# Fitting an antibody to the terminal repeat-encoded protein

This site on the terminal repeat-encoded protein mixes aromatic rings and methionines with acidic and amide side chains, spread across helices, strands and a loop. A binder must cover the greasy patches without stranding their polar neighbours away from water.

Target sequence: MIKERITNILKRMTFEYFKVTEIDNNLPDMVEAEITNMITKQKHYIYFPYDMLERWYSYQNLKYNLVKEYILNNISEDYYSLKEDVWSNK

Starting antibody Fv: VH: QVQLVQSGAEVKKPGASVKVSCKASGYIFTFSVFVWVRQAPGQGLEWMGDLYGLYDEIFYSENFKGRVTMTRDTSTSTVYMELSSLRSEDTAVYYCARDLEFRGAFSHWGQGTLVTVSS VL: DIQMTQSPSSLSASVGDRVTITCQASQDIYSRLSWYQQKPGKAPKLLIYYAKRLKDGVPSRFSGSGSGQDYTLTISSLQPEDFATYYCLQGRGSPRTFGQGTKLEIK

Backbone model:
């Protein structure tokens, strides 16, 4: 259930200049997402441990914007170097 | 770019308290986990505690027996660690760090704050 | 609590050598292991996360491997700037546990 929820959100996730290029949901205790900077081709590996996701779900629903903010936080150095409007997008 | 800037060195007497600040420059997401780690002279790294931004949950190392208090001020993007009932063995460099990628990897570190406890 | 045993505690090597440092966890940590380099007077620097992922900007001569309880940091050809102390960290949850460190010195 939580694995399917995060996987479906990641499949629909969009960014300016970045793309979710791989999703590995076969790891024993987490989902891994590969996020690629489509300009530089730099790859980022973002992890979604099930224990973290279960805590998120217990306090609030697992939503697209929450997941997107988490990813942006994890790639922030690369994303801020592009000086785009990351924080203005919901 | 996220940077962690800590308050300056402190000299304290036994029995006093010290409060070290760690200011994050740039934007702080609610998902950040802030971590305090210390290192006594010539020794290894010792985890002191975690502060989880999303839930305001705090986990302390039992080695400090309730002498550590961690707090956050979101309006100033600053986290604090206060260590009370200081002893000479608390002489160490105190680091703040940020767990960015998933729990257990400290991607950003403050410059460290030397706290010297002497009589 | 998860205990981390890091080996060796110190190591002498020459520029160009291949160096291996190991960490063993007291229980499965599901590859939630990171490696740090620390030079005197400086904060630690993240090298490897999730056992095998190289942090951006870290030279490719550094690599990590392992799973379960046993993890390895390898430096394939030592450079002068690699002489430092190295730490592993298990990050499966609180309490977090560092290895005791490996001091890598020039021979």

All structures and binding effects here are computed, and only experiments could confirm them. Binder residues carry HC (heavy chain) or LC (light chain), and unprefixed residues are the target's. Numbering runs sequentially along each chain. Each trial is compared with the baseline, the best design so far.

## The surface around Tyr47 and Trp56

Trial 1 combines HC p.Glu101Asn with LC p.Arg32Trp. The glutamate's backbone hydrogen-bonds to Tyr70, while the arginine rests on Pro49 and forms a salt bridge with Asp51. Predicted binding is much stronger, and both swaps are kept. LC Trp32 lies against Met30 and Tyr47, whereas HC Asn101 only grazes the target. Covering nonpolar surface may outweigh the lost bridge, and removing an acid may suit this acidic target.

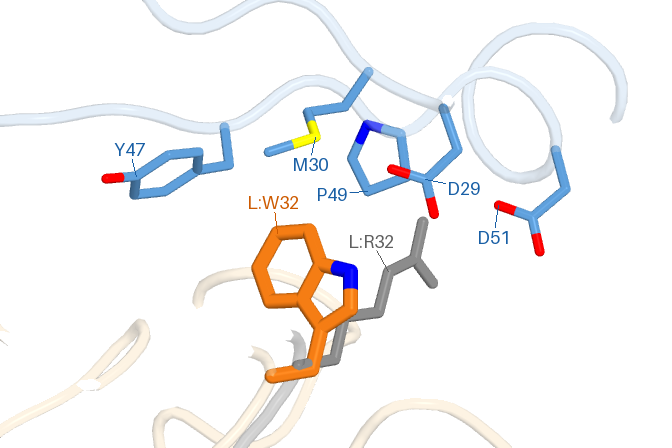
LC p.Arg32Trp beside Met30, Tyr47, Pro49 and Asp51, with the old side chain gray, the new one orange and target residues blue. These views use one predicted model apiece and draw its polar contacts as dashes; the text goes by what most predictions agree on, which may be fewer bonds.

Trial 2 makes HC p.Thr30Ile, at a position without steady contact, and HC p.Phe102Tyr, whose original ring touches Met52, Trp56 and Tyr70. Predicted binding is weaker, so the baseline stands. HC Ile30 finds no partner and HC Tyr102 keeps only Met52. In this setting, the added hydroxyl may displace the ring without earning a hydrogen bond.

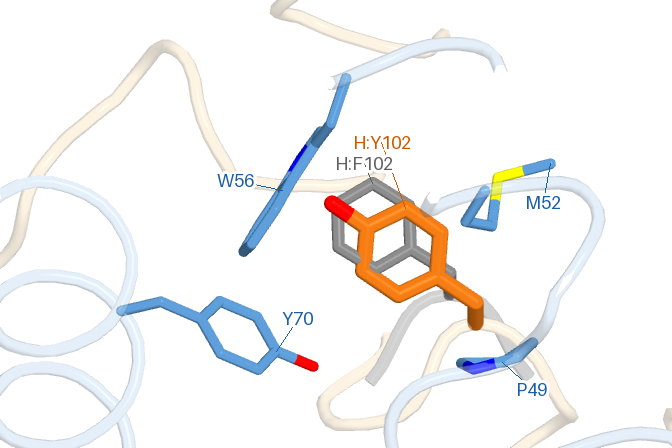
HC p.Phe102Tyr with Pro49, Met52, Trp56 and Tyr70.

Trial 3 replaces three rings through HC p.Phe31Leu, HC p.Phe102Leu and LC p.Tyr50Glu. These cover, respectively, Trp56, Gln60 and Leu66; Met52, Trp56 and Tyr70; and Met30 and Tyr47. Predicted binding is far weaker, and the swaps are dropped. The antibody cannot be placed reliably, so new contacts are unknown. Losing so much aromatic surface is a plausible cause.

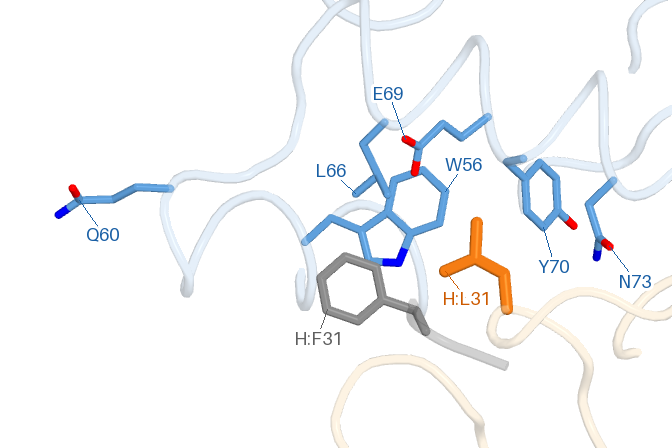
HC p.Phe31Leu with Trp56, Gln60 and Leu66.

Trial 4 changes two residues that lack steady contacts, with HC p.Ser32Asp and HC p.Gly104Ile. Stronger predicted binding makes this the baseline. HC Asp32 hydrogen-bonds to Asn73, HC Ile104 sits against Tyr47, and HC Asn101 now bonds to the Tyr47 backbone. Both swaps may help, since a carboxylate can accept a bond from an amide and a branched hydrocarbon can cover a ring.

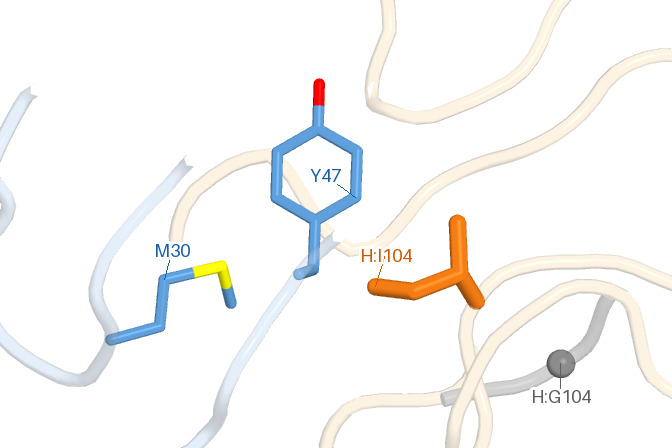
HC p.Gly104Ile beside Met30 and Tyr47.

## The Asp51 edge

Trial 5 revisits HC p.Phe102Tyr, alongside HC p.Phe106Ile and LC p.Tyr30Trp. HC Phe102 now touches Pro49 and Met52, HC Phe106 has no steady partner, and LC Tyr30 touches Pro28. Predicted binding is stronger, and all three are carried forward. HC Tyr102 adds Asp51 to its contacts, LC Trp30 adds Asp29, and HC Ile106 stays clear. Broader coverage probably helps. The contrast with trial 2 could reflect either the changed baseline or the accompanying swaps.

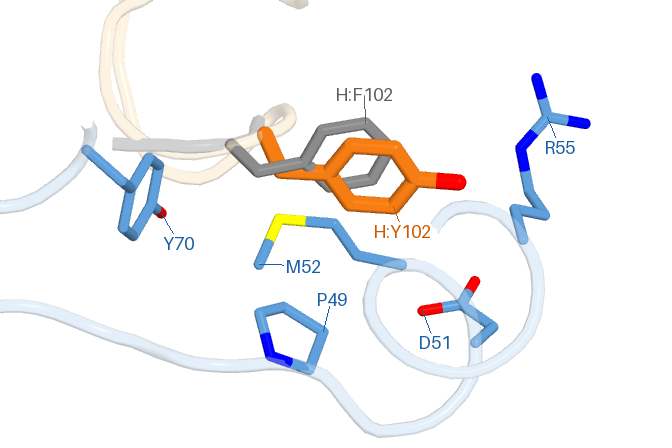
HC p.Phe102Tyr with Pro49, Asp51 and Met52.

Trial 6 brings together HC p.Tyr52Thr, HC p.Tyr102Val and HC p.Arg103Ser. The first residue brushes Arg55, the second covers Pro49, Asp51 and Met52, and the third pairs with Asp51. The trio is discarded, as predicted binding is far weaker. HC Val102 touches Met52 and Tyr70, while the other two make no steady contact. The shorter side chains apparently leave Asp51 without a partner.

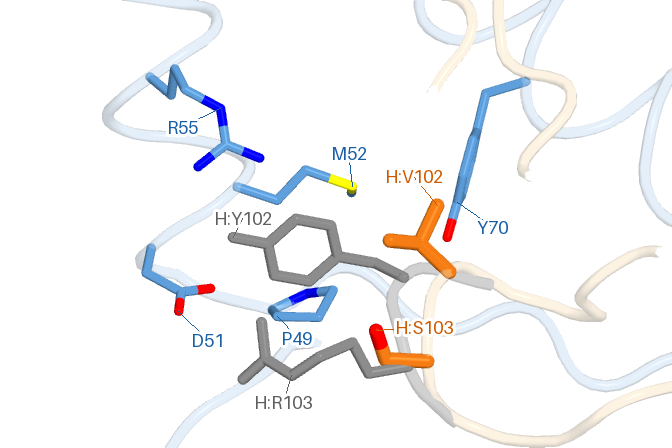
HC p.Tyr102Val and HC p.Arg103Ser near Pro49, Asp51 and Met52.

## The helical face and the neighbouring strand

Trial 7 pairs HC p.Ile28Lys with HC p.Thr30Ile, where the old residues skim Asn73 and Glu69, respectively. Predicted binding comes out stronger, giving a new baseline. HC Lys28 still skims Asn73, HC Ile30 brushes Tyr59, Gln60 and Leu66, and HC Tyr55 gains a bond to the Ser58 backbone. Such light contacts explain little, though added positive charge may complement the target's acids.

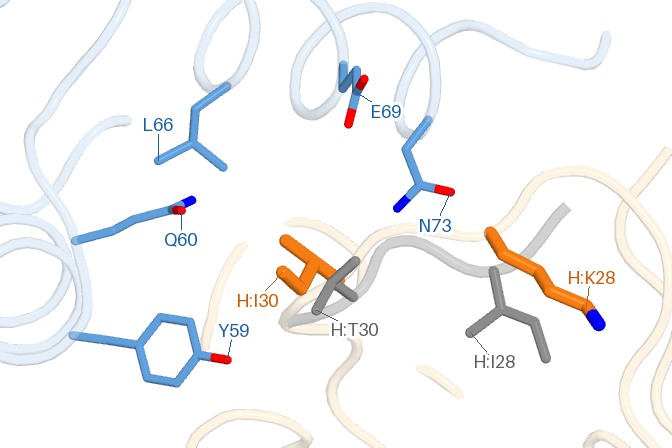
HC p.Thr30Ile and HC p.Ile28Lys near Tyr59, Leu66, Glu69 and Asn73.

Trial 8 tries HC p.Arg103Lys and LC p.Tyr49Phe. The arginine now only grazes Asp51, while the tyrosine, a framework residue, lies on Tyr45 and Tyr47 and bonds to the Tyr45 backbone. With weaker predicted binding, neither stays. HC Lys103 makes no steady contact, and LC Phe49 keeps the packing but lacks the bond, suggesting that the hydroxyl matters.

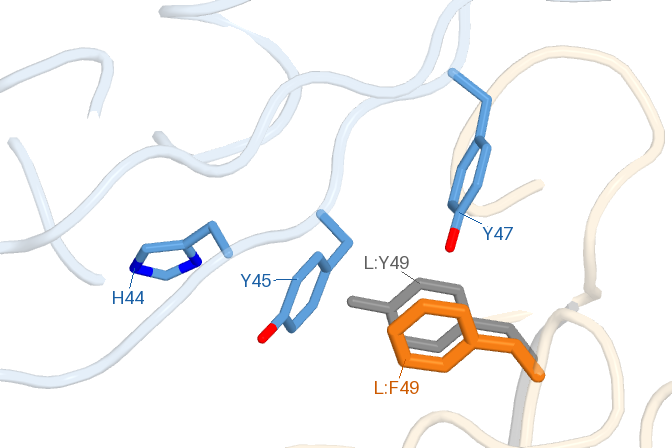
LC p.Tyr49Phe beside His44, Tyr45 and Tyr47.

Trial 9 applies HC p.Ile30Thr and HC p.Leu54Phe. The isoleucine lightly touches Tyr59, Gln60 and Leu66, and the leucine sits on Arg55, Trp56 and Tyr59. Predicted binding weakens, leaving the baseline unchanged. HC Thr30 loses contact, and HC Phe54 trades Arg55 for Gln60. The larger ring may fit less well, though the return to threonine could also be responsible.

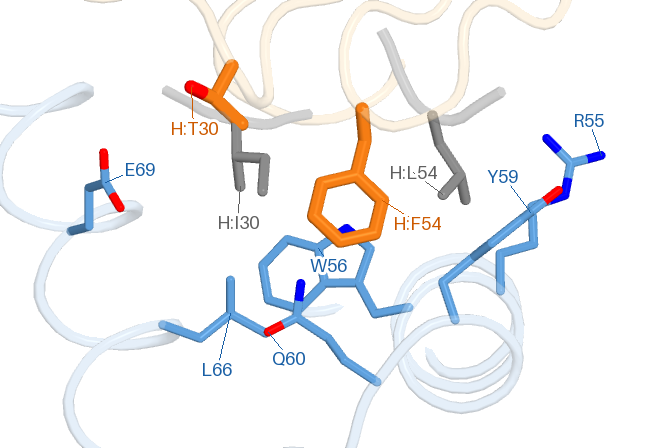
HC p.Leu54Phe and HC p.Ile30Thr with Arg55, Trp56, Tyr59 and Gln60.

Trial 10 introduces HC p.Phe29Asn and LC p.Tyr49Ile. The phenylalanine spans Trp56, Leu66, Glu69, Tyr70 and Asn73, and the tyrosine holds Tyr45 and Tyr47. Predicted binding is weaker, and both are set aside. HC Asn29 retains only Tyr70 and Asn73, and LC Ile49 only Tyr47. Lost nonpolar coverage and, again, the missing backbone bond are likely costs.

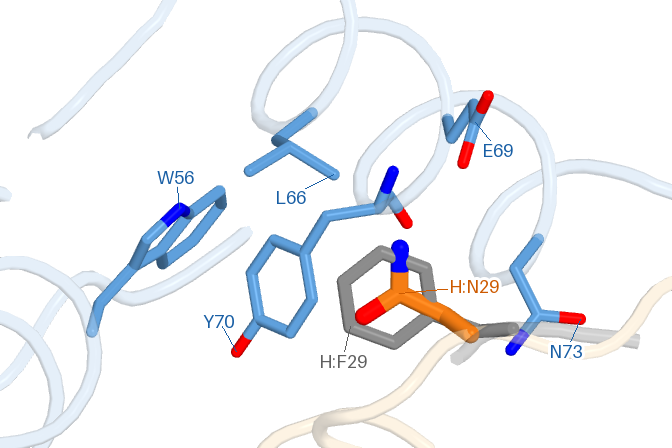
HC p.Phe29Asn with Trp56, Leu66, Glu69, Tyr70 and Asn73.

Trial 11 alters two acids with HC p.Glu57Gln and LC p.Asp56Glu. The first forms a salt bridge with Arg55, and the second touches Gln42. Predicted binding is much weaker, so the originals remain. LC Glu56 still meets Gln42, while HC Gln57 offers Arg55 a neutral hydrogen bond. The lost charge pairing may matter, but contacts also shift elsewhere.

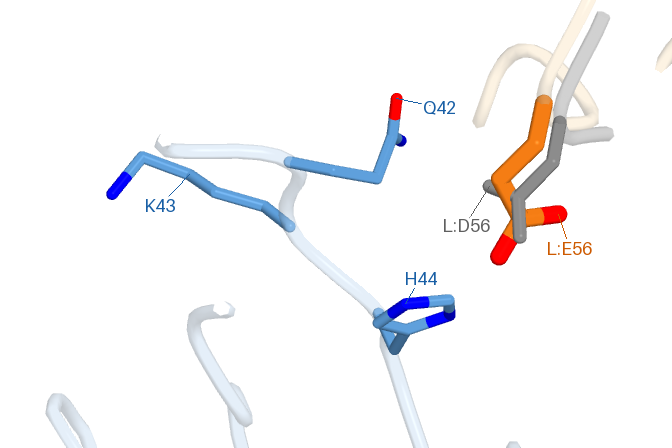
LC p.Asp56Glu beside Gln42, Lys43 and His44.

## From Met52 to Asn73

Trial 12 comprises HC p.Tyr27Phe, HC p.Phe31Ile and HC p.Tyr102Thr. HC Tyr27 covers Leu72, Asn73, Ser76 and Tyr80, and HC Phe31 covers Trp56, Tyr59 and Leu66. HC Tyr102 spans Pro49, Met52 and Arg55 and hydrogen-bonds to Asp51. Weaker predicted binding rules the set out. HC Phe27 hardly engages, HC Ile31 shifts to Glu69 and Asn73, and HC Thr102 keeps just Met52. All three losses could contribute.

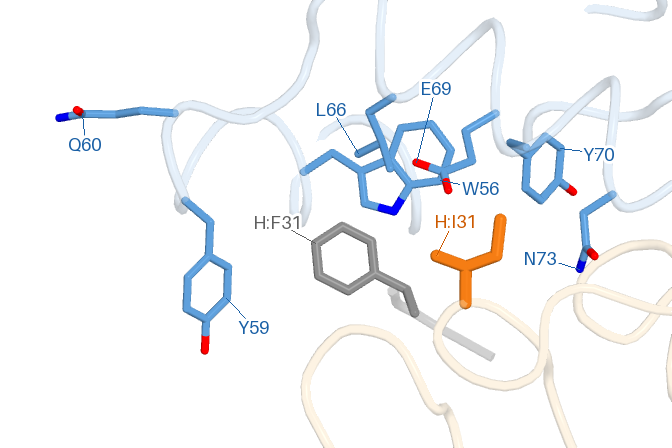
HC p.Phe31Ile with Trp56, Tyr59, Leu66, Glu69 and Asn73.

Trial 13 makes HC p.Asp32Glu, HC p.Phe59His and HC p.Tyr102Gln. The aspartate bonds to Asn73, the phenylalanine brushes Arg55, and the tyrosine holds the patch around Asp51. Predicted binding is far weaker, and none is retained. HC Glu32 merely grazes Asn73, HC His59 makes no steady contact, and HC Gln102 touches Met52 and Tyr70. Both hydrogen bonds vanish, suggesting that geometry matters as much as polarity.

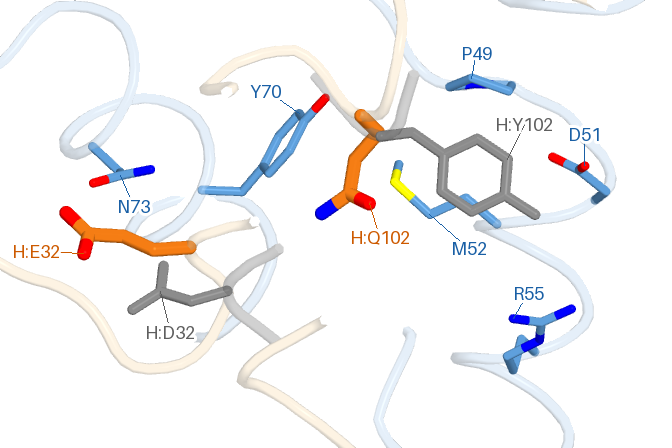
HC p.Tyr102Gln and HC p.Asp32Glu near Asp51, Met52, Tyr70 and Asn73.

Trial 14 uses HC p.Phe29Val and HC p.Leu54Ile, replacing residues that meet Trp56 and, respectively, the Leu66 helix and Arg55 with Tyr59. The baseline holds, because predicted binding is much weaker. HC Val29 loses steady contact, and HC Ile54 only brushes Trp56 and Leu66. Both stay hydrophobic but branch close to the backbone, which may spoil their fit.

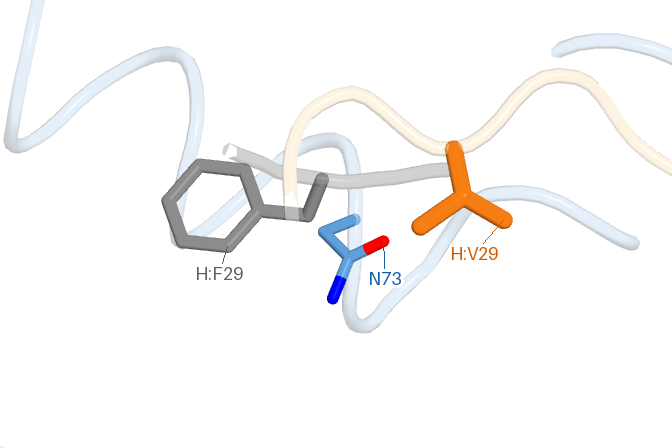
HC p.Phe29Val near Asn73, with the old binder laid onto the new pose.

Trial 15 couples HC p.Leu54Val with HC p.Tyr102Asp. The leucine covers Arg55, Trp56 and Tyr59, and the tyrosine bonds to Asp51 amid its packing contacts. Predicted binding is far weaker, and the pair is dropped. HC Val54 disengages. HC Asp102 gains a salt bridge with Arg55 but sits close to Asp51, so repulsion and lost packing probably outweigh that bridge.

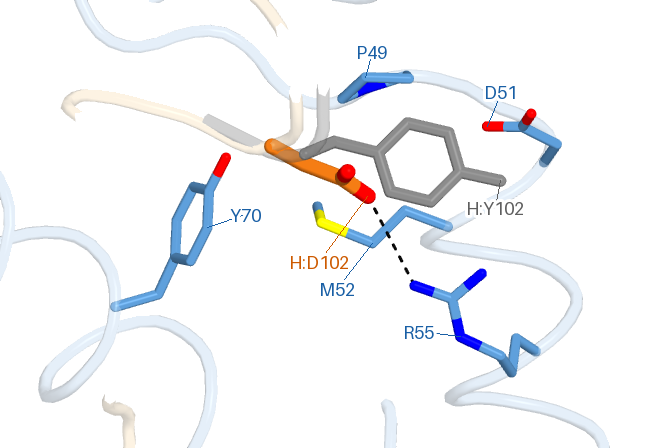
HC p.Tyr102Asp with Pro49, Asp51, Met52 and Arg55.

Trial 16 makes HC p.Asp32Tyr and HC p.Tyr102Ile, replacing the hydrogen-bond partners of Asn73 and Asp51. Predicted binding is much weaker, so neither is adopted. HC Tyr32 skims Asn73, and HC Ile102 touches Met52 and Tyr70. Nonpolar contact apparently cannot replace the two bonds.

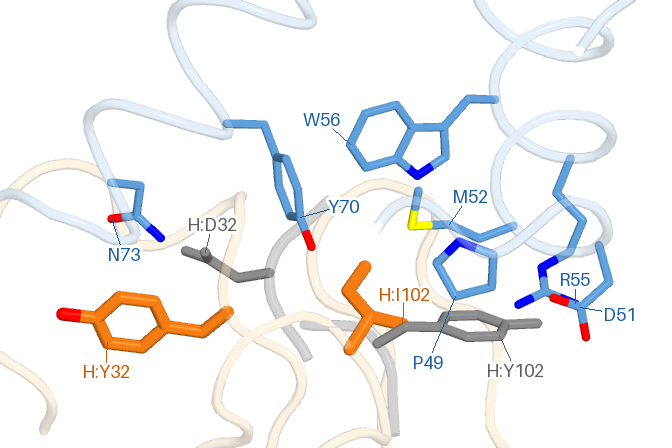
HC p.Tyr102Ile and HC p.Asp32Tyr near Asp51, Met52, Tyr70 and Asn73.

## The whole interface

The overall best is the trial 7 design, which also carries the swaps from trials 1, 4 and 5. Its predicted binding is far stronger than the starting antibody's, and its modelled interface is confident.

Final design: VH: QVQLVQSGAEVKKPGASVKVSCKASGYKFIFDVFVWVRQAPGQGLEWMGDLYGLYDEIFYSENFKGRVTMTRDTSTSTVYMELSSLRSEDTAVYYCARDLNYRIAISHWGQGTLVTVSS VL: DIQMTQSPSSLSASVGDRVTITCQASQDIWSWLSWYQQKPGKAPKLLIYYAKRLKDGVPSRFSGSGSGQDYTLTISSLQPEDFATYYCLQGRGSPRTFGQGTKLEIK

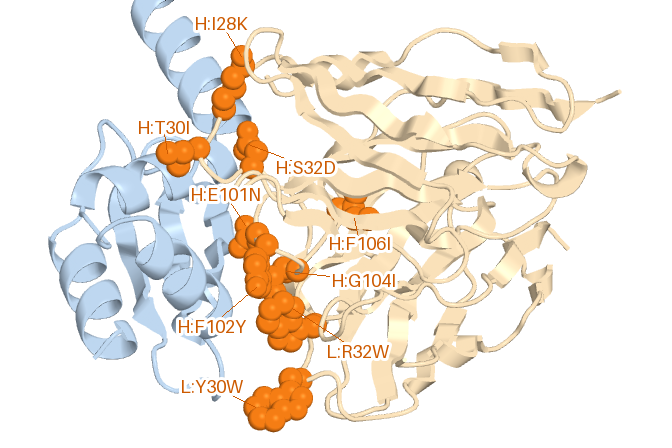
The final complex, with the target pale blue, the binder pale orange and side chains that differ from the start as orange spheres.

Because swaps always come in groups, individual preferences remain inferences. On the helices, the predictions favor rings at HC 27, 29 and 31, and leucine at HC 54 against Trp56 and Tyr59. Around Met30, Tyr47 and Pro49, they favor LC Trp32, LC Tyr50 and HC Ile104, with LC Trp30 on the adjacent loop.

They also favor well-placed polar partners: HC Tyr102 for Asp51, HC Asp32 for Asn73, HC Glu57 for Arg55, and LC Tyr49 and HC Asn101 for the strand backbone. They argue against shrinking the contact rings, changing the shape of HC Leu54, removing bonded hydroxyls, or placing an acid beside Asp51.